Biochemist: What is the target?

Structural biologist: It is an IrrE N-terminal-like domain-containing protein from Streptosporangium, possibly just one domain of it. The site combines a strand edge, neighbouring helices and surrounding loops. The structures and binding effects we discuss are all computational predictions, not measurements.

Biochemist: The target's sequence is MRLPVQDGGWDRSPGVYDPVARRIGVGTVPSPSVSVCGHELGHACDHMDGFPSRAQLWAGLHRQCADHLASPYREDAGELFAECFACVLTRRVTRLIRLLGDEARAEGVYHWLSGRYGIG

The starting design, an 80-residue minibinder, is ERERERERERLRRRLRREIRRLRRENGNPPFNIRFTIRPDDPRDVRFFFDVPRDRPRLRRRIRFFRRLTPYFPRFVRLAR

Co-folded model of the target and the binder:
């Protein structure tokens, strides 16, 4: 994913997180995410913490959800992490339940992310 | 054209006012919200946010972003 550039990069992505520059870019392109800004901030948090989305706990969660997940979340645990983060940041609990396919699972994720990142 | 440039400048002023108001309401945090307006379409705006390198600053930034999230659809609508 590339940072938007002035000459035309803006039309290719609703949002981007650049780990080199540590910068979020958010445009006006429609997105299925509950919050483009929240989603990209989720990627930033994942990056800063050494990618907990790849760690055993999250990998297990991702596998448990696999049959319920749509693209791109089924293929990419980091995308799932970022969108869960967006749901939690915006308090979209119903959307989080729908995303993960299970209310108890959503509650656990909500609590864990809220505590970890001080979203409380 | 000159009409598009006037539109961009009006939008730029509106966005700056809203961003300043939002920042004042949240304690004038020590980071910037920058934007650019597409030259050939003044309704197409891109916003940029720097992310801090350390966890304490990030936690403070996350709390601010939570307060910001209801405003973000408004910023996008102003550009549309």
């Amino acid at each position: 994913m590339r940072l938007p550039v002035q000459d035309g990069g803006w039309d290719r992505s609703p949002g981007v997180y650049d780990p080199v520059a540590r910068r979020i870019g958010v445009g006006t392109v429609p997105s299925p995410s509950v919050s483009v800004c929240g989603h990209e901030l989720g990627h930033a948090c994942d990056h800063m913490d050494g990618f907990p989305s790849r760690a055993q706990l999250w990998a297990g969660l991702h596998r448990q959800c696999a049959d319920h997940l749509a693209s791109p979340y089924r293929e990419d645990a980091g995308e799932l992490f970022a969108e869960c983060f967006a749901c939690v940041l915006t308090r979209r609990v119903t959307r989080l339940i729908r995303l993960l396919g299970d209310e108890a699972r959503a509650e656990g994720v909500y609590h864990w992310l809220s505590g970890r990142y001080g979203i409380g | 054209e000159r009409e598009r440039e006037r539109e961009r400048e009006r939008l730029r002023r509106r966005l700056r006012r809203e961003i300043r108001r939002l920042r004042r309401e949240n304690g004038n945090p020590p980071f910037n919200i920058r934007f650019t307006i597409r030259p050939d379409d003044p309704r197409d705006v891109r916003f940029f946010f720097d992310v801090p390198r350390d966890r304490p600053r990030l936690r403070r930034r996350i709390r601010f972003f939570r307060r910001l999230t209801p405003y973000f659809p408004r910023f996008v609508r102003l550009a549309r």

How do they fit together?

Structural biologist: The binder's second strand pairs with the target strand running from Arg22 to Val26. Its second helix lies across a largely hydrophobic surface that includes target Cys37, Leu41, Met48 and Tyr117. This design is our reference until a better one replaces it.

Biochemist: What does Arg46Asp do, in the binder's second strand?

Structural biologist: It is predicted to be deleterious. Arginine hydrogen-bonds to the backbone of target Trp10 and rests against Trp10 and Gly27. Aspartate keeps only the Trp10 packing, probably because it is shorter and cannot donate that bond.

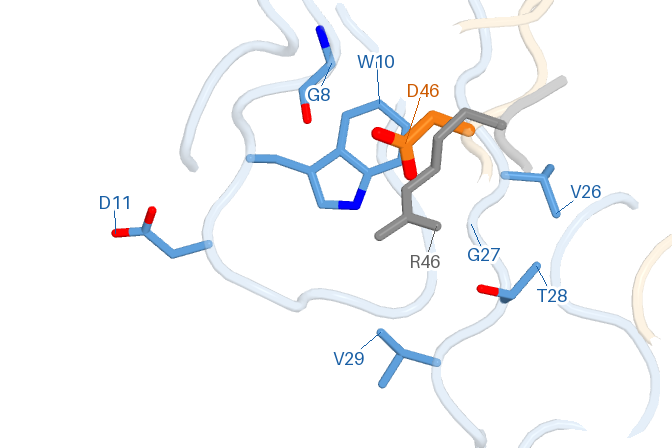
Arg46Asp near target Trp10, Asp11 and Gly27, with the old side chain gray, the new one orange and target residues blue. In every panel, a dashed line is a polar contact in that particular model; the description keeps to bonds found in a majority of the models.

Biochemist: And Pro73Glu, in the second helix?

Structural biologist: That is predicted to be strongly beneficial, and it becomes the reference. Neither residue makes steady contact with the target. Elsewhere, binder Phe49 and Leu68 now meet target Cys37, and the backbone of binder Arg53 hydrogen-bonds to target Arg22. Proline disrupts helices, so removing it may let this one seat better.

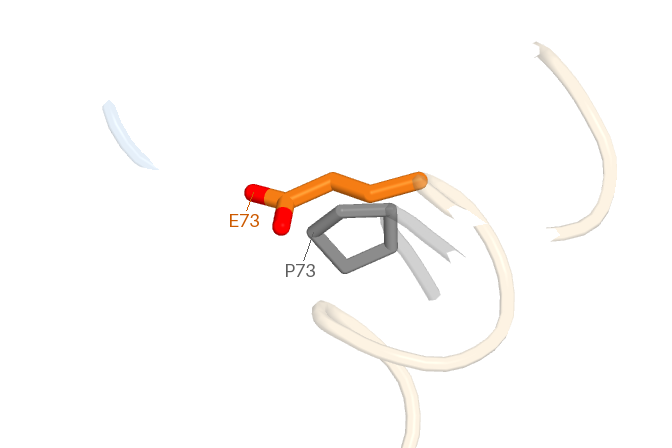
Pro73Glu, with no target residue close enough to be drawn.

Biochemist: How does Asp50Ser fare, back in the second strand?

Structural biologist: The mutation is predicted to be deleterious. Aspartate forms a salt bridge with target Arg23, whereas serine only grazes Arg22 and Arg23. Binder Arg53 also loses its backbone bond. An acid seems well suited to these neighbouring arginines, so Asp50 stays.

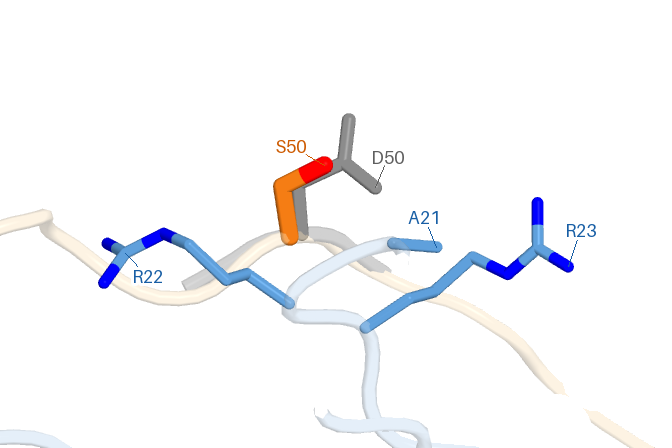
Asp50Ser beside target Ala21, Arg22 and Arg23.

Biochemist: What about Arg55Leu, at the start of the second helix?

Structural biologist: Leucine is predicted to be beneficial and joins Glu73 in the reference. The arginine touches target Met48 but sits near another positive charge, target Arg116. Leucine settles against target Asp49 and Tyr117, and binder Thr69 gains contact with target Cys37 and Thr90. Less repulsion and new packing plausibly outweigh the contacts that binder Val51 and Arg53 give up.

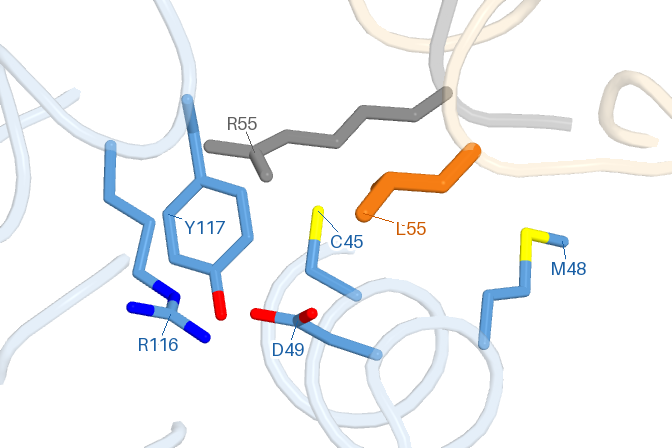
Arg55Leu among target Met48, Asp49, Arg116 and Tyr117.

Biochemist: And Arg59Val, one turn along?

Structural biologist: This one is predicted to be deleterious. Arg59 hydrogen-bonds to the backbone of target Gly115 and Arg116 while lying against Tyr117 and Gly118. Valine reaches target Phe85 and Ile119 instead, but its side chain cannot hydrogen-bond, which likely matters at this exposed backbone. Binder Val45 also loses its bonds to target Thr28.

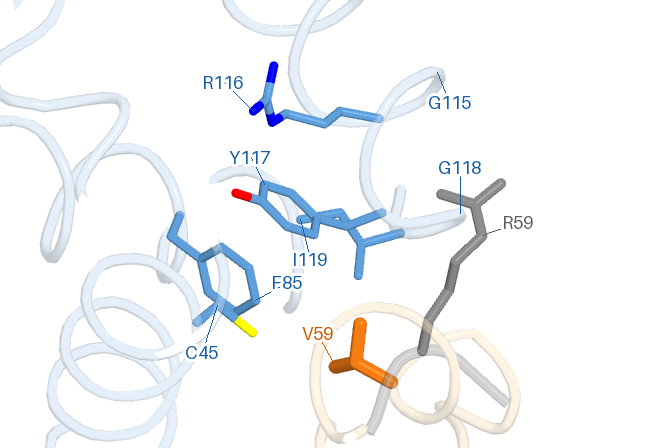
Arg59Val with target Phe85 and the stretch from Gly115 to Ile119.

Biochemist: What happens with Val45Pro, where the second strand begins?

Structural biologist: It is predicted to be severely deleterious. Valine's backbone hydrogen-bonds with target Thr28, while proline merely leans on that residue. Proline has no amide hydrogen and a restricted backbone, so it probably breaks this end of the strand pairing.

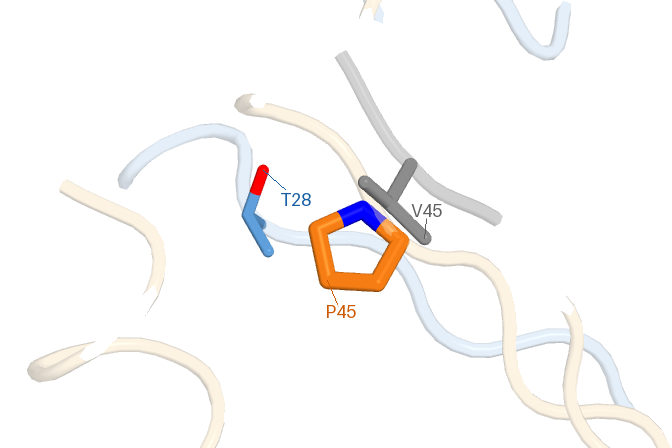
Val45Pro next to target Thr28.

Biochemist: And Pro52Met, in the loop between that strand and the helix?

Structural biologist: Methionine is predicted to be highly deleterious. Proline only brushes target Met48, and methionine brushes Met48 and Arg22, so direct contacts explain little. However, binder Phe49, Leu55 and Arg59 lose contacts with target Cys37, Tyr117 and Gly115, respectively. Proline's rigidity may help hold the strand and helix in position.

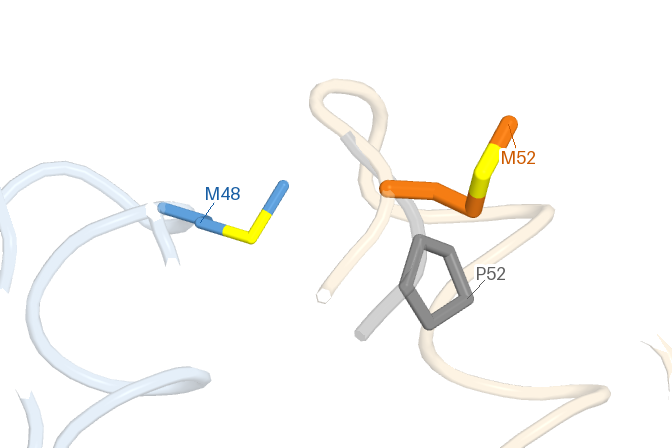
Pro52Met near target Met48.

Biochemist: What does Asp54Trp do in the same loop?

Structural biologist: The change is predicted to be deleterious. Aspartate lightly touches target Arg22 and Met48, while tryptophan finds no steady partner. Next door, binder Leu55 comes away from target Asp49 and Tyr117. Aspartate often caps the start of a helix, so the cost may lie in the binder's own shape.

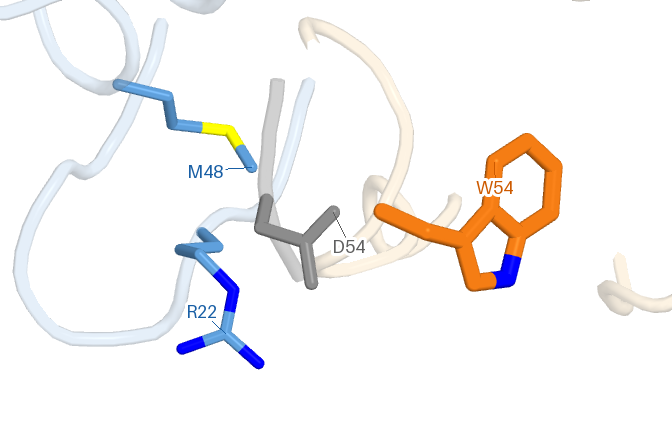
Asp54Trp near target Arg22 and Met48.

Biochemist: How about Arg59Ala, in the second helix?

Structural biologist: Alanine, like valine, is predicted to be deleterious. It retains contact with target Gly118 but loses Tyr117 and the bonds to the Gly115 and Arg116 backbone. Both replacements suggest that this position needs arginine's reach and hydrogen-bond donors.

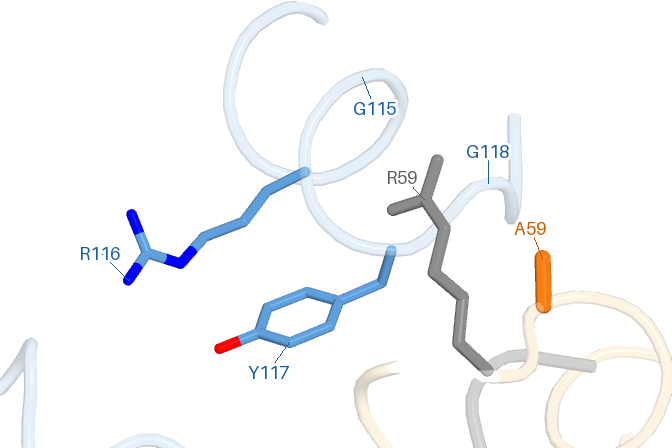
Arg59Ala beside target Gly115, Arg116, Tyr117 and Gly118.

Biochemist: And Phe47Ile, within the paired strand?

Structural biologist: That design is predicted to be deleterious to binding. The backbone hydrogen bond to target Val26 survives, but isoleucine lacks the ring's packing against that residue. Binder Arg80 also lets go of the target's Thr28 backbone. Being hydrophobic and suited to a strand is apparently not enough here.

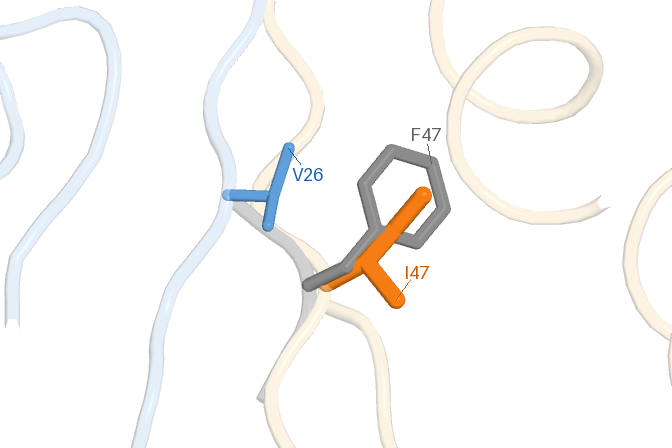
Phe47Ile next to target Val26.

Biochemist: What about Phe47Ser?

Structural biologist: Serine is predicted to be strongly deleterious. Again the backbone bond to target Val26 remains and the side-chain contact goes. Binder Val45 also loses a bond to target Thr28, and binder Ile62 parts from target Leu89. Phenylalanine ranking above isoleucine, with serine well behind, suggests that hydrophobic bulk supports this region.

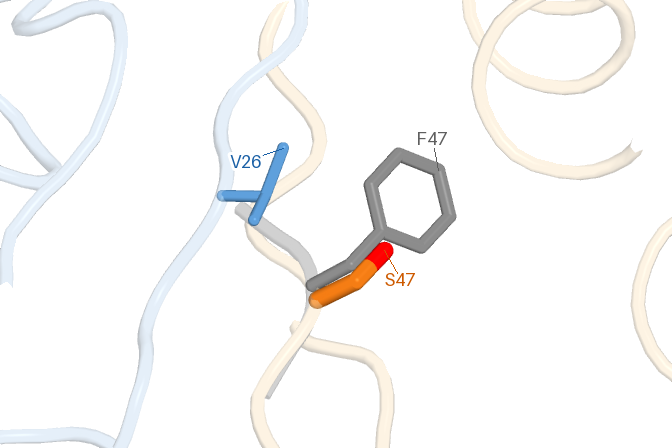
Phe47Ser next to target Val26.

Biochemist: How does Ile62Thr turn out, midway along the second helix?

Structural biologist: It is predicted to be very deleterious. Isoleucine nestles against target Leu89 and Ile119, whereas the smaller, polar threonine only skims Gly118 and Ile119. Contacts along the strand rearrange too, with binder Val45 and Arg53 losing backbone bonds. Ile62 seems to act as a hydrophobic anchor for the pose.

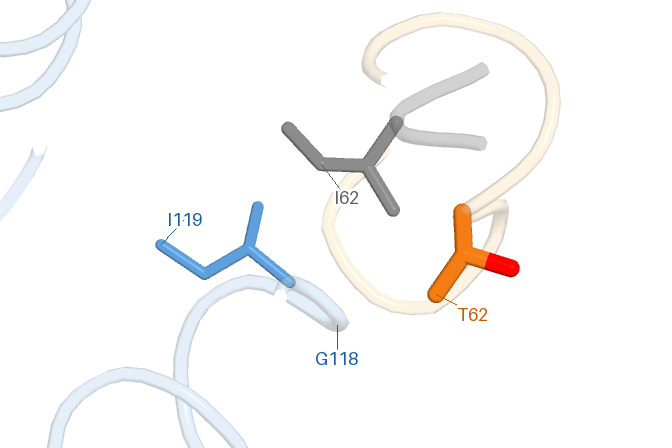
Ile62Thr near target Gly118 and Ile119, with the old binder superimposed on the new pose.

Biochemist: And Phe72Tyr, farther down that helix?

Structural biologist: The added hydroxyl is predicted to be sharply deleterious. Phenylalanine contacts target Val26 and Cys37, but tyrosine keeps only Cys37, and binder Phe47 loses its packing with Val26 as well. This nonpolar spot probably has neither room nor a partner for a hydroxyl.

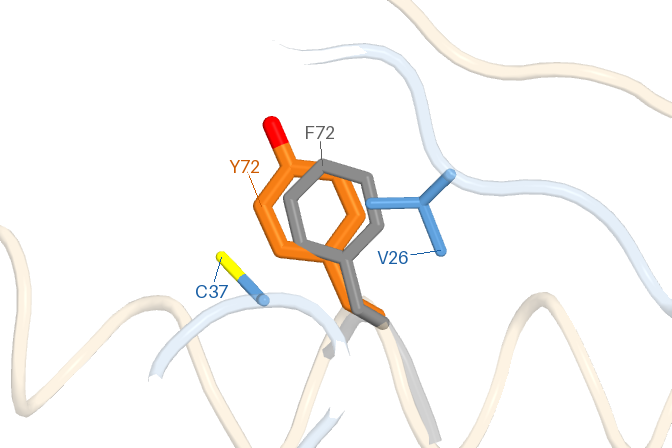
Phe72Tyr with target Val26 and Cys37.

Biochemist: What does Arg80Phe do at the binder's C-terminus?

Structural biologist: It is predicted to be neutral, so the reference keeps arginine. The hydrogen bond to the target's Thr28 backbone disappears, and phenylalanine makes no lasting contact. A bond from a mobile chain end may be worth little. Binder Phe47 also loses its packing with target Val26, so that contact alone is unlikely to explain the results at positions 47 and 72.

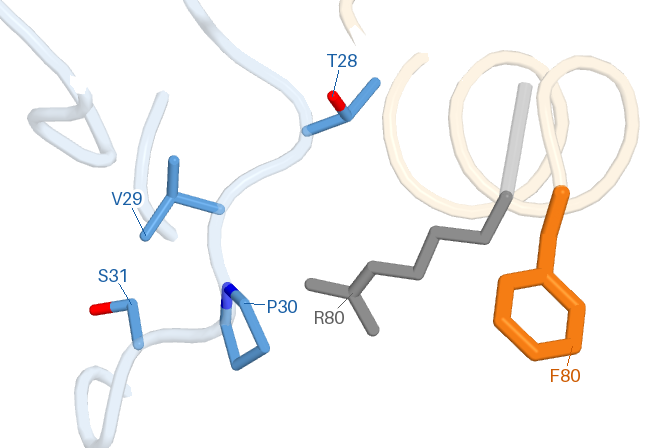
Arg80Phe near target Thr28, Val29, Pro30 and Ser31.

Biochemist: And Arg38Asn, in the loop between the binder's strands?

Structural biologist: Asparagine is predicted to be beneficial and enters the reference. Although Arg38 forms a salt bridge with target Asp11 in the starting design, by this stage it sits near the like charge of target Arg12. Asparagine lies against target Trp10 instead, apparently exchanging repulsion for packing.

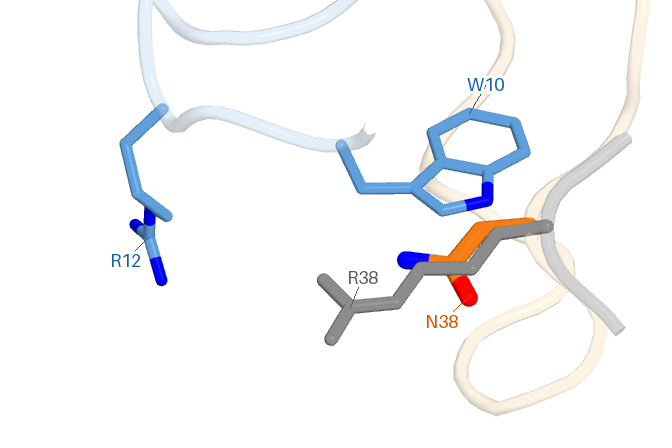
Arg38Asn beside target Trp10 and Arg12.

Biochemist: What about Phe72Met, in the second helix?

Structural biologist: That mutation is predicted to be neutral, and Phe72 stays. Methionine keeps both target Val26 and Cys37, while binder Val51 and Leu68 pick up contacts with target Met48 and Cys37, respectively. Together with the tyrosine result, this suggests that the position needs a nonpolar side chain that fits, with or without a ring.

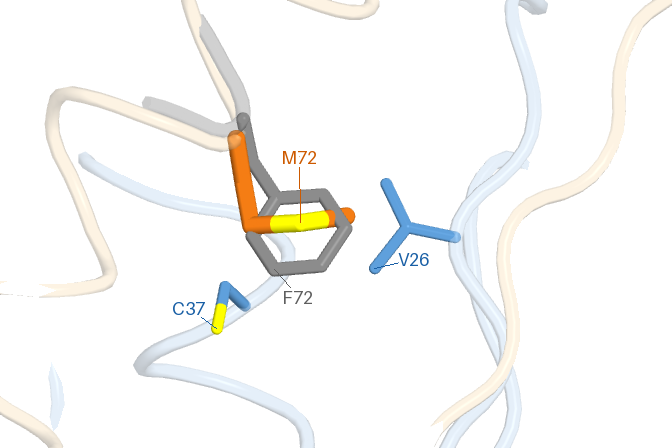
Phe72Met with target Val26 and Cys37.

Biochemist: Which design is best overall?

Structural biologist: The one carrying Pro73Glu, Arg55Leu and Arg38Asn. It is predicted to bind far better than the starting design, with a confidently modelled interface. Its sequence is ERERERERERLRRRLRREIRRLRRENGNPPFNIRFTINPDDPRDVRFFFDVPRDLPRLRRRIRFFRRLTPYFERFVRLAR

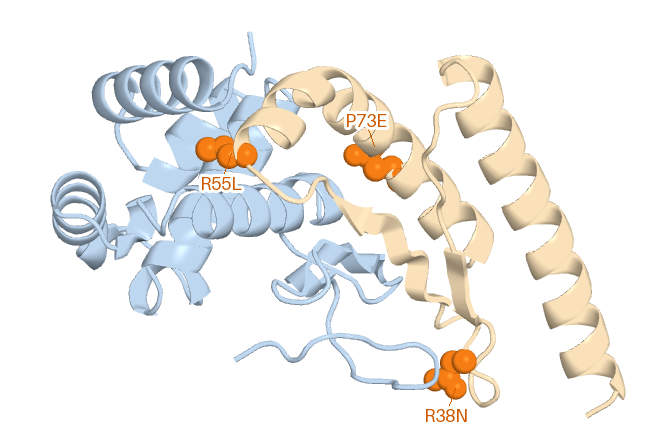
The whole final complex, with the target pale blue, the binder pale orange and the side chains that differ from the start as orange spheres.

Biochemist: So what does this target want from a binder?

Structural biologist: The predictions favor a strand whose backbone pairs with target Arg22, Ile24, Val26 and Thr28 through binder positions 51, 49, 47 and 45. That strand does best with arginine at 46 by target Trp10, a bulky hydrophobic ring at 47, and an acid at 50 facing target Arg23.

On the helix, they favor leucine at 55 against target Tyr117, arginine at 59 to reach the backbone around target Arg116, isoleucine at 62 against target Leu89 and Ile119, and phenylalanine or methionine at 72 over target Val26 and Cys37. In the binder's loops, they prefer uncharged asparagine at 38 and keeping Pro52 and Asp54.

They argue against proline at 45 or 73, polar replacements at 47, 62 or 72, and short side chains at 59. Arginines that sit beside target Arg12 or Arg116 without a compensating hydrogen bond also look best avoided.